Designing a minibinder for gluconate 5-dehydrogenase

The target is gluconate 5-dehydrogenase: MAALFDVSGRVVCVTGASSGLGRQAATMLAQAGAKVIGVARRAEELEAWNNSTEGQTAYVTADLADRAALKKVAVQVSMPFGTVDVLINAAGINTRQHADEVTDTGWDVTLNLNLAAPFFLAQALVPAMKRKGWGRIINFASLQSQRAFPNGISYGASKGGVEQMTRAMAEAWSGYGITANAVAPGFFRTELTGPVFADPELAQRNADQTCIGRNGEPVDLDGPLMFFCAPASDYVTGQTLFVDGGFTAK

The starting binder is: SRKRAYQEMREFYERTKGLSAEEFEKAYEEFKKEFLAELNKNPDDEDTGFILDLLPDFPAKDFRELFEN

Predicted structure:
Amino acid sequence: MAALFDVSGRVVCVTGASSGLGRQAATMLAQAGAKVIGVARRAEELEAWNNSTEGQTAYVTADLADRAALKKVAVQVSMPFGTVDVLINAAGINTRQHADEVTDTGWDVTLNLNLAAPFFLAQALVPAMKRKGWGRIINFASLQSQRAFPNGISYGASKGGVEQMTRAMAEAWSGYGITANAVAPGFFRTELTGPVFADPELAQRNADQTCIGRNGEPVDLDGPLMFFCAPASDYVTGQTLFVDGGFTAK
Amino acid sequence: SRKRAYQEMREFYERTKGLSAEEFEKAYEEFKKEFLAELNKNPDDEDTGFILDLLPDFPAKDFRELFEN
Repeated sequence: MAALFDVSGRVVCVTGASSGLGRQAATMLAQAGAKVIGVARRAEELEAWNNSTEGQTAYVTADLADRAALKKVAVQVSMPFGTVDVLINAAGINTRQHADEVTDTGWDVTLNLNLAAPFFLAQALVPAMKRKGWGRIINFASLQSQRAFPNGISYGASKGGVEQMTRAMAEAWSGYGITANAVAPGFFRTELTGPVFADPELAQRNADQTCIGRNGEPVDLDGPLMFFCAPASDYVTGQTLFVDGGFTAK
Repeated sequence: SRKRAYQEMREFYERTKGLSAEEFEKAYEEFKKEFLAELNKNPDDEDTGFILDLLPDFPAKDFRELFEN
């Protein structure tokens, strides 16, 4: 039983590792015995994460919306612990611009960070996974992969794209022992969602939309993410798992 | 080993970091050619295979930046 969920010794790259759900994922996996490289824009936040996290950790500072930098990132994440076994694409942005006010820049940065970077970073890391005959790609989709929320045009387009790209990655790469899946988080309490959760009535309205009757905490993704990283998920590929307390079930 | 390979890349950077961008690029292309040829003597080495995957079309500017910070 424990061997099916054993990630110890795996080399894991987590984008978006300096805050929110990506930080929780990176922390949990390091504590579980993986060798984790965190990738984010701000060095101070990554260093704080690295210094406070038990286990084997390293970090790379990068702007993942800069497509030209992604090959360099692939080299950098492969240096501390060796070639990457598991890529978790948790970096993302939501500009929350109304449809009438979406700018070219807001559109481009959203698609580059949320959609292009997961693909091109995976493309750079996949050759090593093929040689091993084993690998894991875990993308972050969203409720907005399937549902339209206010001010979600570019974000929703990007996350709908992530859901379909996850299927396409599985089609292309799973024959080499590489699985590609996504988690789609529901309403989660993080430092990035602070304004929403600072209003108790708004937080309760979100919770009421779930079947479980509560909002998610970052630890609620630990099980799903561990499963997708572990041998237990060897036959699961191309899937998007909604970790949303049943929000999308009804 | 990956550590040895990275050490060789760093040593190349250290002896060339004072060159102009144009001079560095010329030196880099010669280094890259010889370095990759050496790694290709054991192309299945999982520890260095990522270098063979990524370095051939890796710009001199990006290589320099790996070590400049």

Every structure and outcome here is a computed prediction, with no binding measurement behind it.

Q: What does E65K, in the binder's fourth helix, do?

A: It is predicted to be strongly deleterious. E65 forms a salt bridge with target K72, whereas with lysine here the binder cannot be placed reliably. Turning an attraction into a repulsion is the likely cause. The starting sequence remains the working design.

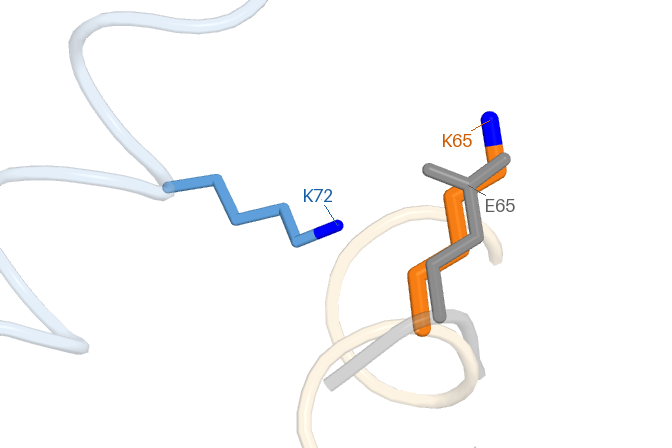
E65K beside target K72, with the old side chain in gray, the new one in orange and target residues in blue. Only one of the repeated predictions is pictured each time, with dashes for its possible hydrogen bonds; the description keeps to bonds found in a majority of the models.

Q: How does L66F, in the same helix, fare?

A: This variant underperforms badly in silico. L66 rests against target K72, V75 and Q76, and with phenylalanine no dependable binding arrangement emerges. The rigid ring may be too bulky for the space.

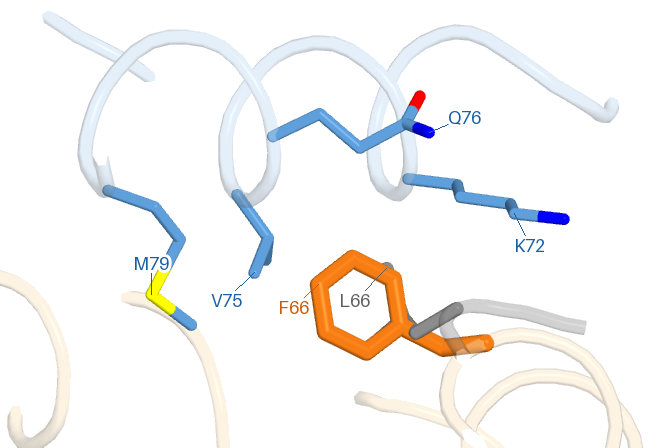
L66F with target K72, V75, Q76 and M79.

Q: What about L66W?

A: By the model, it is far less likely to bind. Leucine's fit against target K72, V75 and Q76 again gives way to an uncertain complex. Both aromatic changes suggest limited room, and L66 stays.

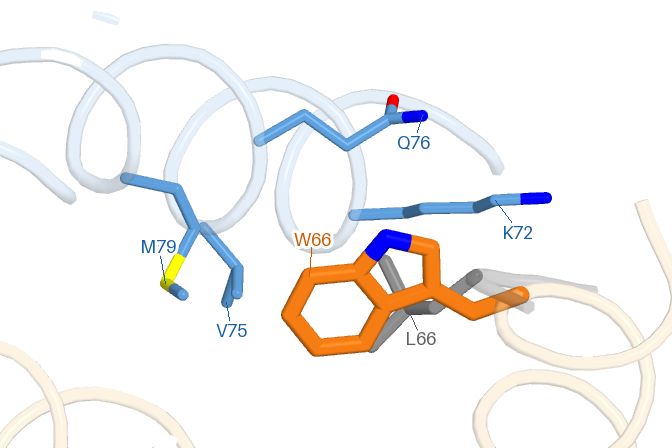
L66W with target K72, V75, Q76 and M79.

Q: What happens with F50W, in the binder's third helix?

A: It outperforms the working design in silico and is kept. F50 lies against target S78, M79 and T83, while tryptophan covers V75, S78 and M79. Its broader ring plausibly suits the nonpolar surface of V75 and M79. Elsewhere, binder D62 meets target K72, and binder R2 loses its hydrogen bond to the target's M79 backbone.

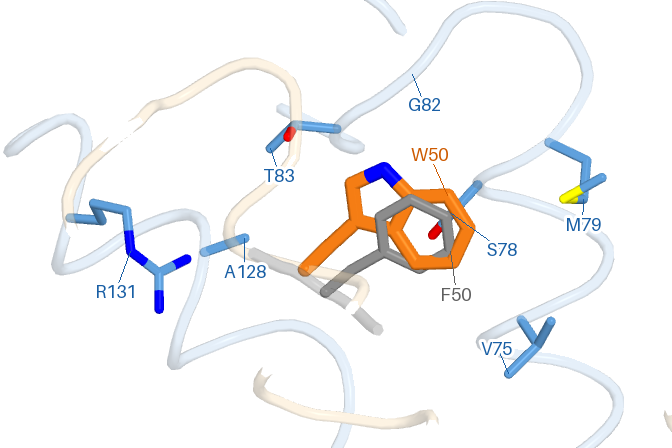
F50W among target residues including V75, S78, M79 and T83.

Q: What is the effect of E46L, in a binder loop?

A: The change is predicted to be beneficial and joins F50W. E46 touches target K132 and hydrogen-bonds through its backbone to target T83. Leucine lies against both R131 and K132 of the target, perhaps exploiting the hydrocarbon stems of these charged side chains. Binder R2 also regains its bond to target M79.

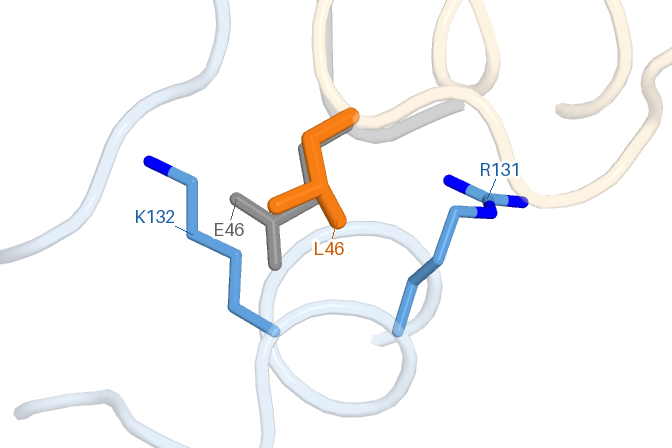
E46L beside target R131 and K132.

Q: How does R2V, in the binder's first helix, compare?

A: It underperforms in silico and is dropped. Arginine hydrogen-bonds to the backbone of target M79 and lies along F81 and G82, while valine only grazes G82. The lost reach and hydrogen-bond donors probably explain the decline.

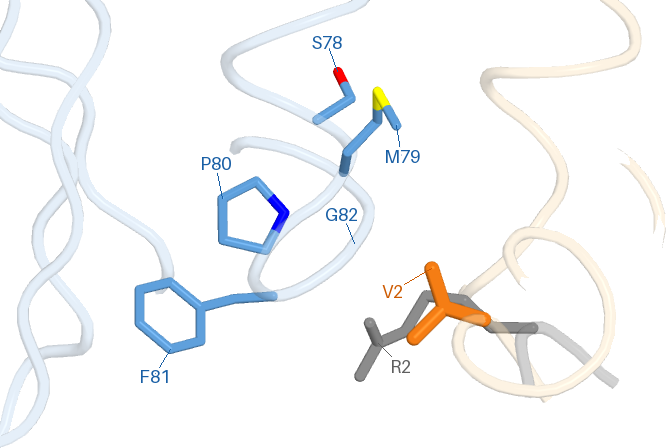
R2V beside the target stretch from S78 to G82.

Q: What does E65D do in the fourth helix?

A: It is predicted to be neutral, so the working design keeps E65. Aspartate preserves the salt bridge with target K72, suggesting that charge matters more here than length.

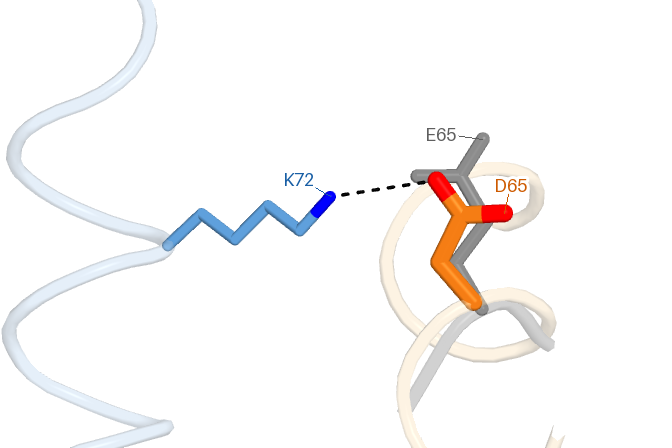
E65D beside target K72.

Q: What comes of G49S, in the third helix?

A: The variant is less likely to bind, by the model, and G49 stays. Glycine just brushes target R131, whereas serine sits against it. Binder W50 and L66 gain contacts with target G82 and K72, respectively, but binder L46 loses target R131 and binder R2 loses target G82. Serine may crowd R131 away from the binder's loop.

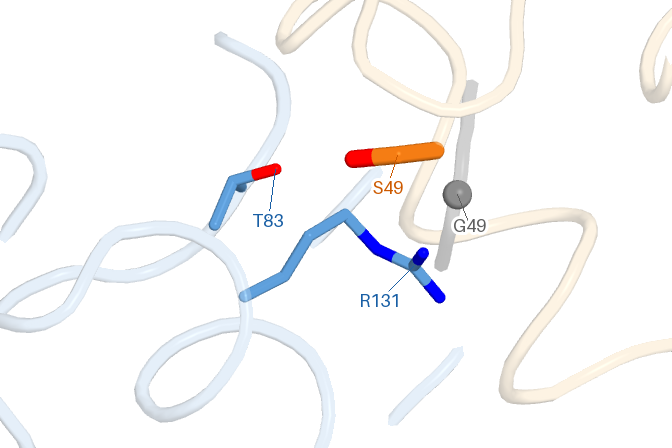
G49S with target T83 and R131.

Q: How does Y6I, in the first helix, fare?

A: It outperforms the working design in silico by a wide margin and is carried forward. Both side chains touch target M79, though isoleucine gives up tyrosine's hydrogen bond to that residue's backbone. New hydrogen bonds link the binder's G49 backbone to target R131 and binder D53 to the target's A128 backbone, while target G82 trades binder R2 for W50. The smaller side chain may let the third helix seat better.

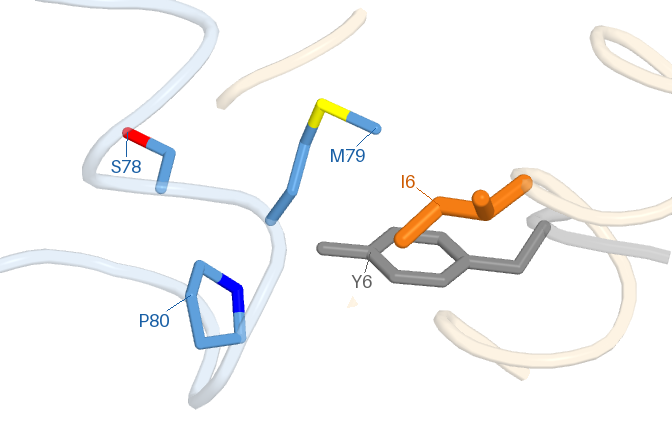
Y6I with target S78, M79 and P80.

Q: What happens with L52D, in the third helix?

A: The prediction is strongly deleterious, so L52 stays. Leucine makes only glancing contact with target R131, aspartate has no lasting partner on the target, and the binder's P43 backbone loses a hydrogen bond to R131. These contacts hardly explain so large an effect. Leucine may instead support the binder's own helix.

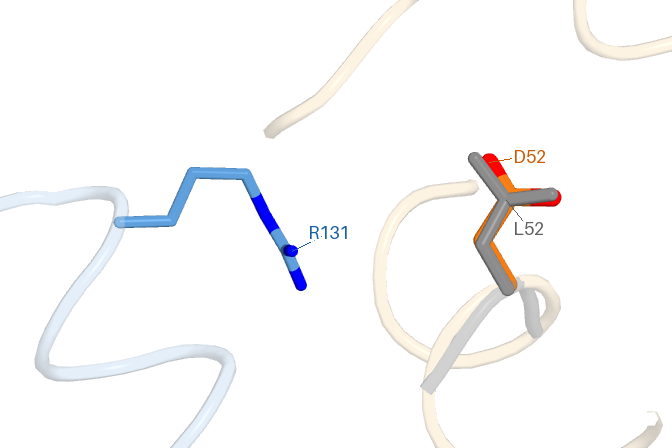
L52D near target R131.

Q: What about L54V, in the same helix?

A: By the model, this variant is much less likely to bind, and it is set aside. Leucine spans target A74, V75 and A124, but valine reaches only V75, probably leaving this nonpolar patch underfilled. Among other shifts, binder R2 and L46 lose hydrogen bonds to target P80 and T83, respectively.

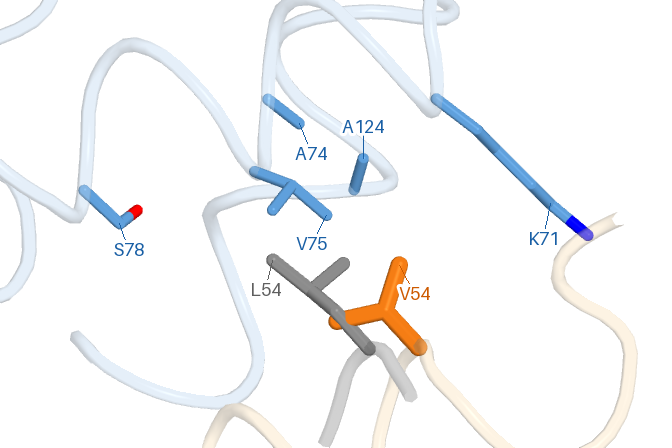
L54V among target residues including A74, V75 and A124.

Q: What is the effect of E65Y, in the fourth helix?

A: It underperforms severely in silico and is not kept. Tyrosine touches target K72 but cannot reproduce glutamate's salt bridge, and a new bridge between binder D57 and target K71 evidently does not compensate. Together with E65K and E65D, this points to a need for negative charge.

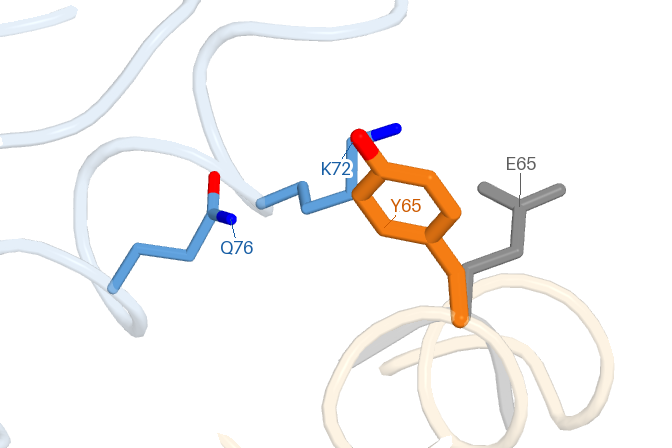
E65Y with target K72 and Q76.

Q: How does F67M, also in the fourth helix, compare?

A: It is predicted to be deleterious, and F67 stays. The ring rests on target M79, which the new methionine only skims. Binder L66 picks up contact with M79, but apparently not enough to replace the aromatic surface.

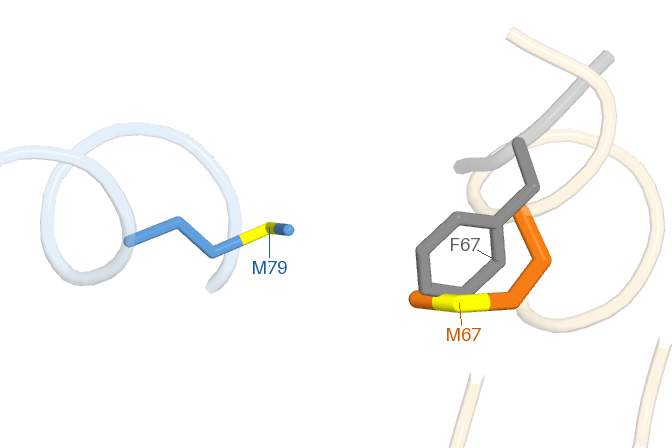
F67M beside target M79.

Q: What does L54E do in the third helix?

A: The model finds binding far less likely, and the change is dropped. Leucine sits on target A74, V75 and A124, while glutamate leaves the binder without a well-defined placement. Burying a charge against nonpolar side chains is probably costly.

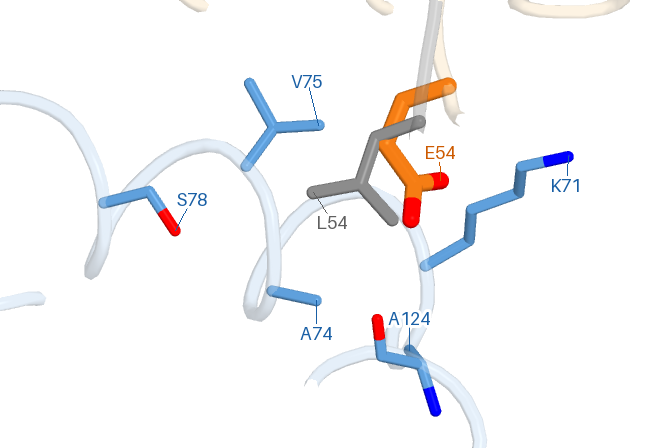
L54E among target residues including A74, V75 and A124.

Q: What comes of the loop change L46R?

A: This variant underperforms in silico, so L46 stays. Leucine contacts target R131 and K132, but arginine keeps only K132 and brings a positive charge close to it. The binder's G49 backbone also loses its hydrogen bond to R131. Repulsion is a plausible cause.

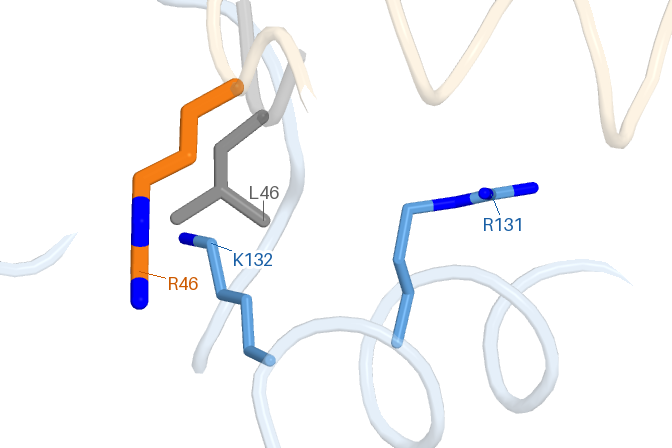
L46R beside target R131 and K132.

Q: How does L54Q, in the third helix, fare?

A: It is predicted to be deleterious, though less so than L54V or L54E, and L54 stays. Of leucine's packing against target A74, V75 and A124, glutamine keeps V75, and it hydrogen-bonds to the A124 backbone. Binder P43 and G49 lose their backbone bonds to target R131. Being longer than valine and uncharged may soften the penalty.

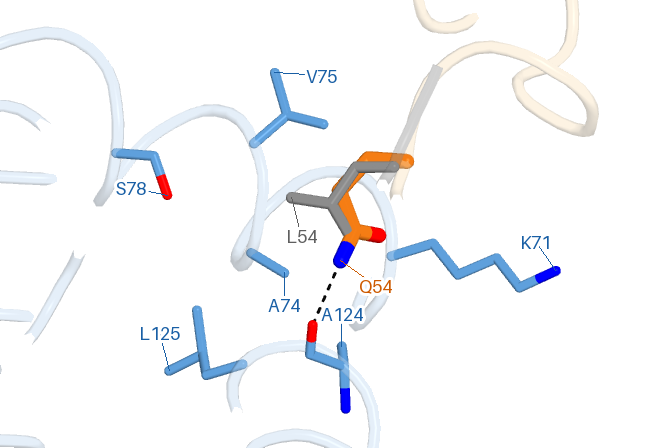
L54Q among target residues including A74, V75 and A124.

Q: What happens with F58L, in the loop after the third helix?

A: The variant is more likely to bind, by the model, and becomes the working design. Phenylalanine contacts target K71, K72 and V75. Leucine keeps the latter two, and K71 forms a salt bridge with binder D57, although binder W50 loses target G82. Removing the ring may free the lysine to pair.

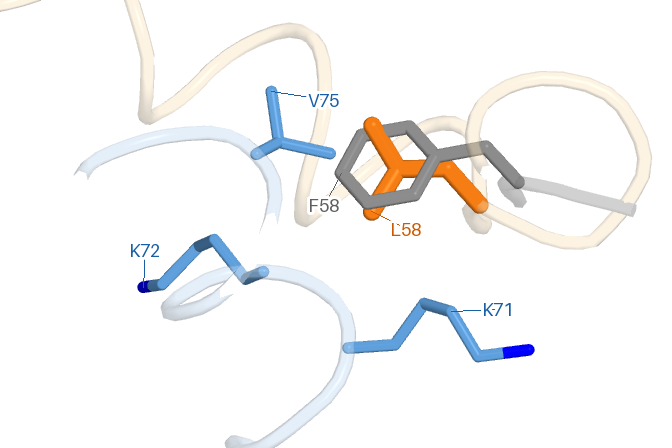
F58L with target K71, K72 and V75.

The best design overall carries Y6I+E46L+F50W+F58L. It far outperforms the start in silico, and its interface is predicted with confidence.

Its sequence is: SRKRAIQEMREFYERTKGLSAEEFEKAYEEFKKEFLAELNKNPDDLDTGWILDLLPDLPAKDFRELFEN

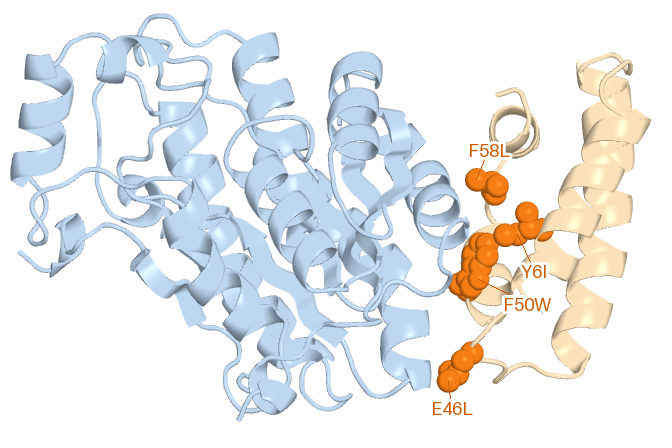
The whole final complex, with the target in pale blue, the binder in pale orange and the changed side chains as orange spheres.

Q: What does this target want from a binder?

A: The predictions favor a nonpolar center with carefully sized side chains. Binder W50 covers target V75, S78 and M79, and binder L54 fills the patch at target A74, V75 and A124. Binder I6 and F67 meet target M79, while binder L58 and L66 meet target V75. The larger ring is favored at position 50, but aliphatic side chains beat the aromatics tried at 6, 58 and 66.

Around that center, the predictions favor acids facing the target's positive charges: binder D53 with target R131, D57 with target K71, and glutamate or aspartate at 65 with target K72. They also favor binder R2 for reaching the target backbone at M79 and P80, and binder L46 against target R131 and K132.

By the model, the things to avoid in the binder are positive charge at 46, loss of the acid at 65, a shorter or polar side chain at 54, and large rings at 66. Valine at 2, serine at 49 and methionine at 67 are also disfavored, as is aspartate at 52, even though that position hardly meets the target.